Client: The target is a sulfurtransferase from Umboniibacter: MALSDVSRDSEGFLTDLNQWTPELARELAREENIELSKNHEVAIEAARAFHQQFETSPSMRAFIKFLKREGHDEIASSIALLKLFPGSPPKYISKIAGLPKPENCL

The starting binder is a nanobody: QVQLVESGGGLVQAEGSLRLSCLVSGDISGVMLMGWYRQAPGKQREFVARIWSDGDTQYADSVRGRFTISKDNSKKTLYLQMGSLQPEDTAVYYCRLFKQGSYWGQGTQVTVSS

Structure prediction before any mutation:
């Protein structure tokens, strides 16, 4: 399924979170000049799991805590997340994972 | 809908081996990754091993070299081969599958006696 086939808001976030697929995640990441690695995929999987459990997009602090709880210690730090998603990890993680824009995210 | 059922747990002596199975029912198209987690009494659930759709694997340090994750797509089954078992490996083992969201099995008990 191509990005042209899904509904997005003016900032590029998916408006129907159930249209998300792993293939769309790669296209969304490509728009942000990110080539998805296995660690990116763990972060994306964890973000969608976070939303499944808490019904909100993860903030940085809450996400790091969740990552440790879910056994993702290698990426469970601000430094690791900034390397994977330069600029704003909560924003780009949520966008690429097909989740709503995080509240109070820069 | 996807459902996961673990089997193969039991009581085993230290240094023994067990093979866990996770049977997946439902549509497995679009599965991104699968894995095994475990939870000992009074502890948080912890990562054990994961396998991607392309066959790449990752292991927790505590099990690396002793456990092997594998899958058989034709049987819709995920496996965990556990060798050199120690009492610290005693836990309920859970199968996990991710496609758009996470799916979990109900768990299978593994008890390692010294």

Where do they meet?

Consultant: On a mostly helical patch of the target. With each chain numbered sequentially, the binder's CDR1 lies against target P22 and E41, CDR2 covers K38 and V42, and CDR3 reaches N18, W20, E45, R48 and Q52. The complexes are modeled and the outcomes predicted from them, so neither is measured.

Client: Can F to W at binder position 98 be considered beneficial for binding?

Consultant: No, it is predicted to be highly detrimental. This CDR3 phenylalanine rests against target W20, E45 and R48. Tryptophan yields no reliable model of the complex, perhaps because its larger ring does not fit.

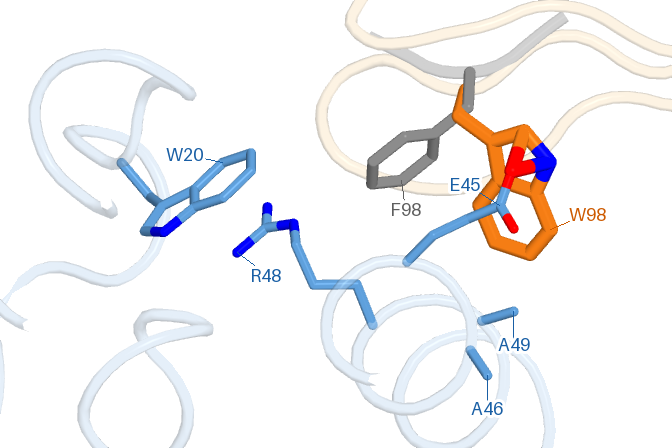
F to W at position 98, with the old side chain gray, the new one orange, and target W20, E45, A46, R48 and A49 blue. Here and below, any dashes link polar atoms that lie close in one sampled model; some don't hold up in repeat predictions, and the text doesn't count them.

Client: With D to H at position 56, would the complex be more or less stable?

Consultant: About equally stable, by prediction. This CDR2 residue loses its salt bridge to target K38 but still lies against it, suggesting that this charge pair is dispensable. D56 stays.

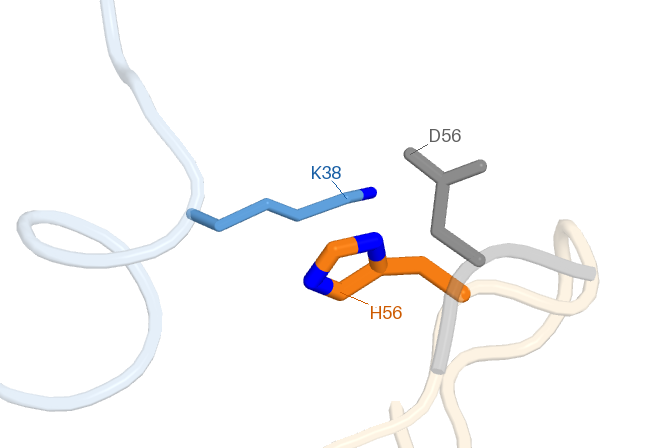
D to H at position 56, beside target K38.

Client: How would binding shift with W to F at position 52?

Consultant: It is not expected to shift. In CDR2, the smaller ring keeps touching target K38 and V42 and trades a hydrogen bond to E41 for packing. Binder R45 also gains a salt bridge to target E70. The starting design remains the best so far.

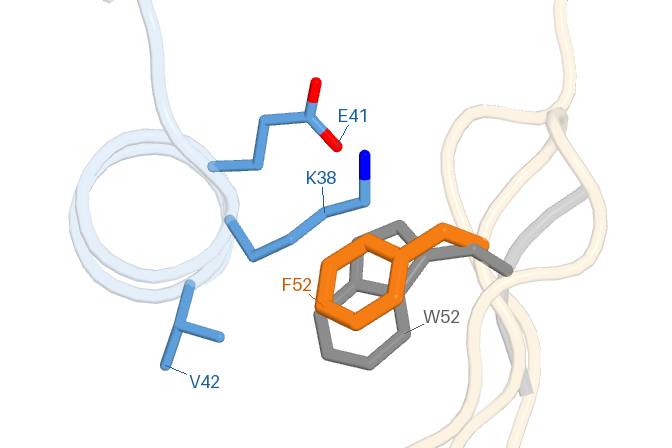
W to F at position 52, with target K38, E41 and V42.

Client: Does S to T at position 102 help engage the target?

Consultant: No, it is predicted to be inconsequential. This CDR3 residue hydrogen-bonds to target Q52 through its backbone, which threonine does too. S102 stays.

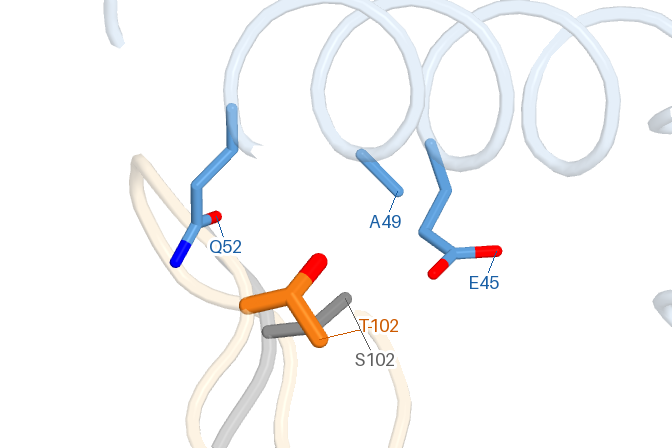
S to T at position 102, near target E45, A49 and Q52.

Client: Would F to Y at position 98 make the complex more or less stable?

Consultant: Far less stable, the prediction says. Phenylalanine's fit against target W20, E45 and R48 gives way to an uncertain placement of the binder. Tyrosine adds only a hydroxyl, so, taken with tryptophan, it suggests little tolerance for extra bulk or polarity. F98 stays.

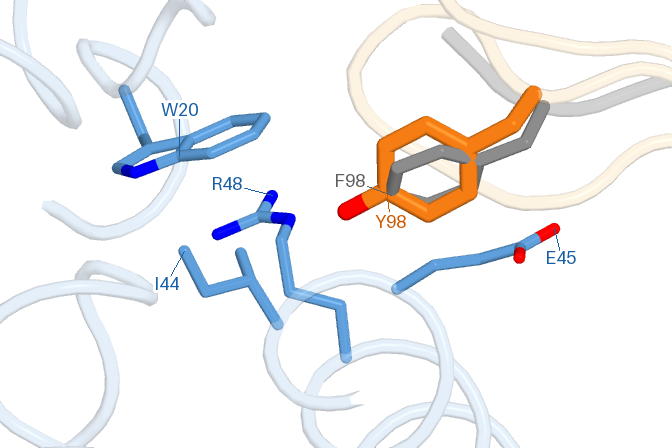
F to Y at position 98, with target W20, I44, E45 and R48.

Client: What happens to binding with D to Y at position 56?

Consultant: Predicted binding holds steady, and the change is not kept. Like histidine, tyrosine leans on target K38 without aspartate's salt bridge. Binder D54 also pairs with that lysine, which may cushion the loss.

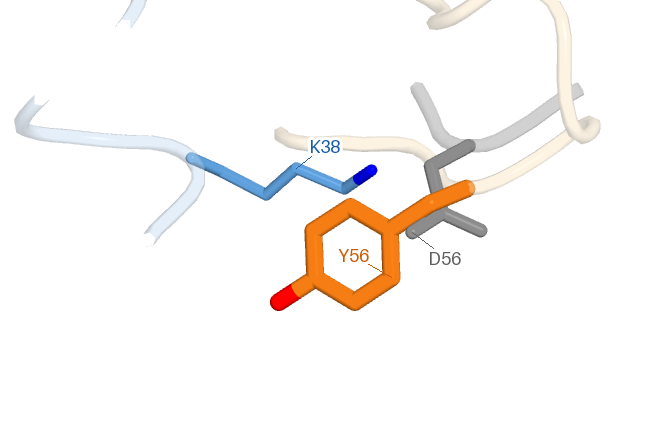
D to Y at position 56, beside target K38.

Client: Is G to F at position 30 beneficial?

Consultant: No, it makes no real predicted difference. Glycine in CDR1 only grazes target P22, and phenylalanine does no more, so the ring apparently finds nothing to cover. G30 stays.

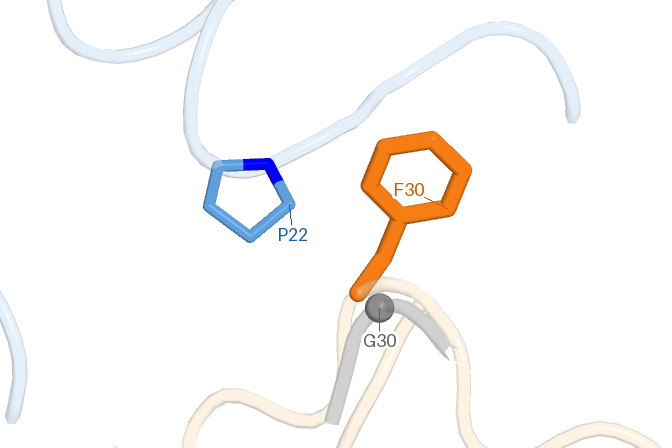
G to F at position 30, near target P22.

Client: If M to W at position 32 went in, would stability rise or fall?

Consultant: It is expected to stay about level. This CDR1 methionine touches target P22 and E41, while tryptophan also reaches W20, A25 and I44. The contacts do not explain why wider coverage brings no gain. M32 stays.

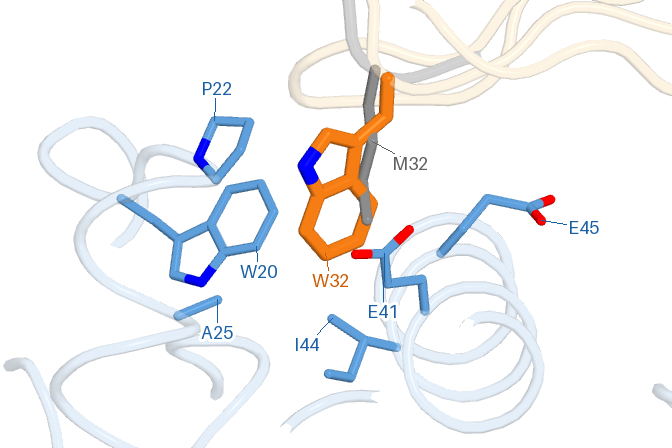
M to W at position 32, with target W20, P22, A25, E41, I44 and E45.

Client: How would binding respond to G to Y at position 101?

Consultant: It is predicted to strengthen. The CDR3 glycine merely brushes target Q52, whereas tyrosine hydrogen-bonds to target N18. A long side chain with a polar tip plausibly gives the loop another anchor. This variant becomes the best design so far.

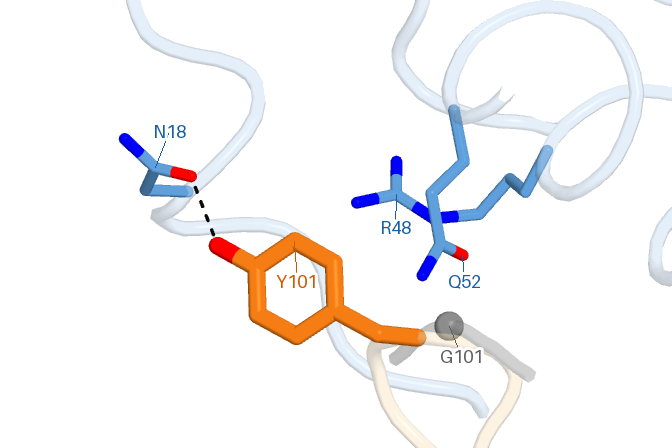
G to Y at position 101, with target N18, R48 and Q52.

Client: Can R to Y at position 96 be counted as helpful?

Consultant: No, its computed effect is negligible. In the best design so far, this CDR3 arginine forms salt bridges with target E45 and E70. Tyrosine instead rests on E45 and hydrogen-bonds to it, which may compensate. R96 stays.

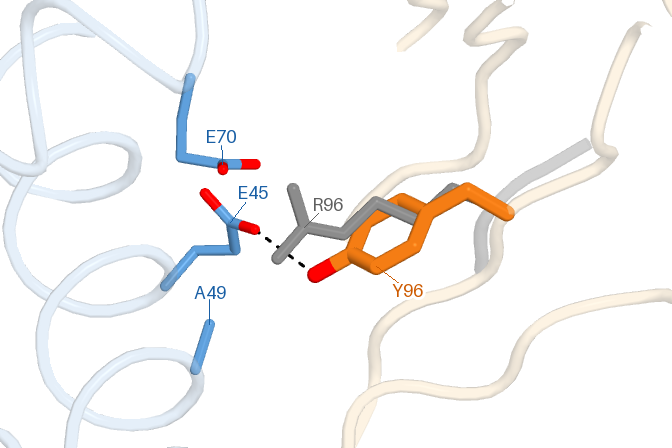
R to Y at position 96, with target E45, A49 and E70.

Client: Would the complex be more or less stable with M to L at position 32?

Consultant: About as stable, as modeled. Both hydrophobic side chains lie against target P22 and E41, so leucine seems to offer nothing new and is not adopted.

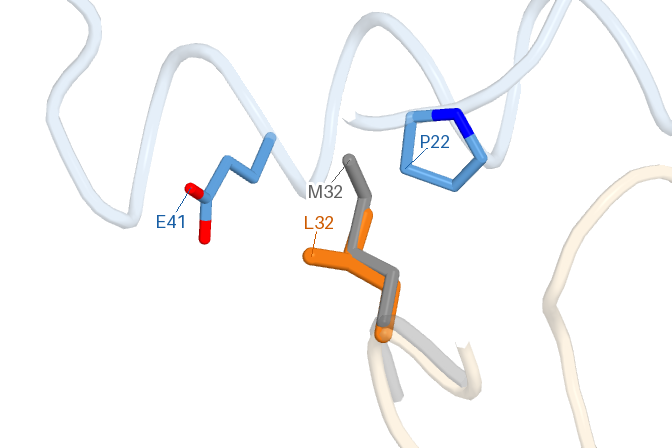
M to L at position 32, with target P22 and E41.

Client: How would binding move with L to I at position 33?

Consultant: It is expected to strengthen. Leucine in CDR1 touches target E45, while isoleucine also meets E41 and V42, and binder F98 gains contact with target I44. Branching closer to the backbone seems to suit this helix. The change joins Y101 in the best design so far.

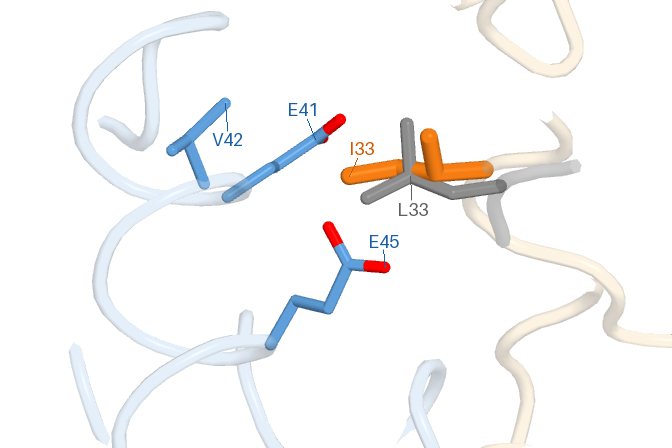
L to I at position 33, with target E41, V42 and E45.

Client: On this background, is W to F at position 52 beneficial?

Consultant: Yes, it is predicted to be, and it is carried forward. Phenylalanine preserves the packing against target K38, E41 and V42, though the hydrogen bond to E41 goes, as does one from binder Q58 to target E74. The contacts do not explain the gain. Since the same change is neutral in the starting design, its benefit appears to depend on I33, Y101 or both.

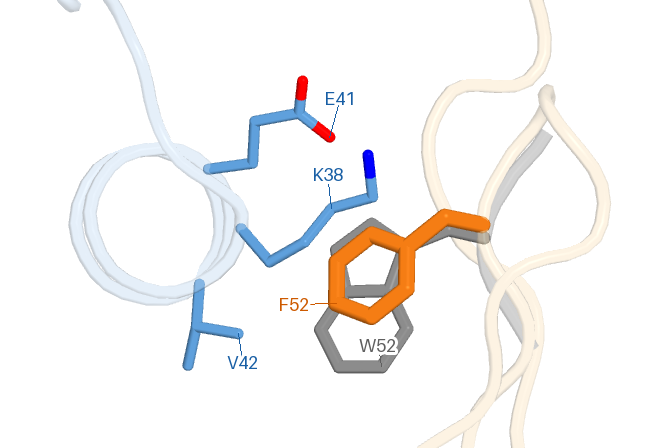
W to F at position 52, beside target K38, E41 and V42.

Client: Would K to R at position 99 leave the complex more or less stable?

Consultant: About equally stable in the prediction. This CDR3 lysine skims target W20 and P22. Arginine settles against P22, and binder Q100 gains packing with target N18, but this swap of positive side chains apparently adds little. K99 stays.

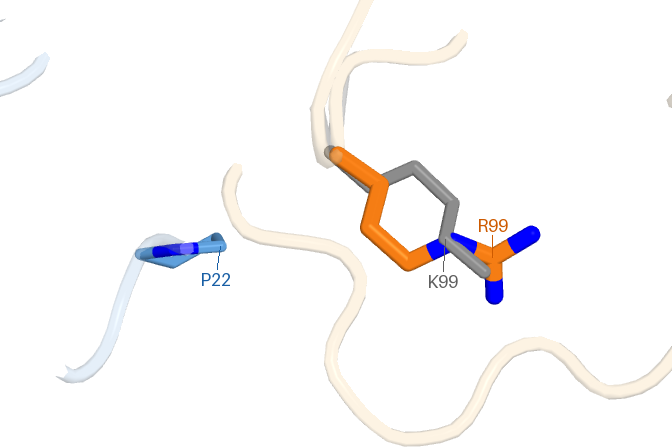
K to R at position 99, near target P22.

Client: How would binding shift with Q to Y at position 100?

Consultant: It is predicted to weaken, so Q100 stays. This CDR3 glutamine hydrogen-bonds to the target backbone at N18 and W20. Tyrosine keeps the bond from its own backbone to target R48 but replaces the others with packing on W20, T21 and P22. Binder framework residue F47 also loses touch with target G71. An amide probably suits those backbone groups better than a ring.

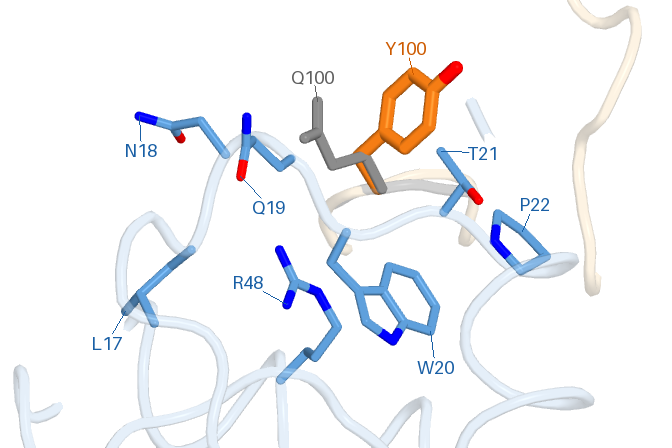
Q to Y at position 100, with target N18, W20, T21, P22 and R48.

Client: Does F to N at position 52 benefit engagement?

Consultant: No, it is predicted to be detrimental, and F52 stays. Asparagine still touches target K38 and hydrogen-bonds to its backbone and to E41, while binder S53 gains bonds to target R26 and E41. However, the ring's packing on E41 and V42 disappears, binder D54 and D56 lose their salt bridges to K38, and binder F47 leaves target G71. The new hydrogen bonds apparently cannot repay those losses.

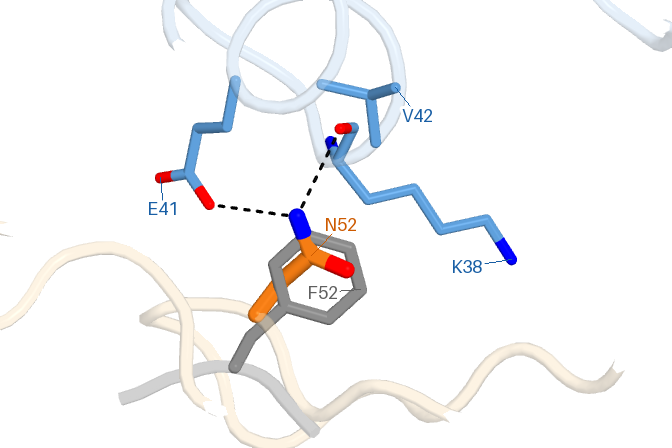
F to N at position 52, with target K38, E41 and V42.

Client: Which design is best overall?

Consultant: The one combining L to I at position 33, W to F at position 52 and G to Y at position 101. Its interface is modeled with confidence, and its predicted binding is far better than at the start: QVQLVESGGGLVQAEGSLRLSCLVSGDISGVMIMGWYRQAPGKQREFVARIFSDGDTQYADSVRGRFTISKDNSKKTLYLQMGSLQPEDTAVYYCRLFKQYSYWGQGTQVTVSS

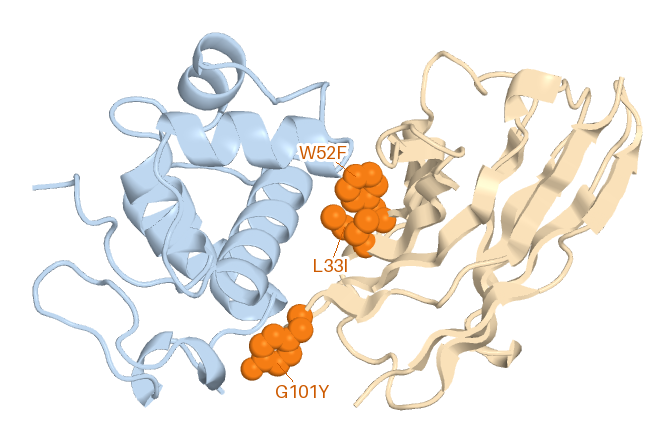
The whole final complex, with the target pale blue, the binder pale orange and the changed side chains as orange spheres.

Client: What does this target want from a binder?

Consultant: The predictions favor well-fitted hydrophobic side chains along the target helix from K38 to R48: isoleucine at binder position 33 and phenylalanine at 52 and 98. Beside them, they favor glutamine at 100 to bond with the target backbone and tyrosine at 101 to reach target N18.

Charge pairs complete the modeled interface, with binder D54 and D56 facing target K38, binder R96 facing target E45 and E70, and binder R50 facing target E74, although 56 and 96 each tolerate tyrosine. Extra bulk at 30 or 32 brings no predicted gain. The predictions argue against tryptophan or tyrosine at 98 above all, and also against trading the amide at 100 for tyrosine or the ring at 52 for asparagine.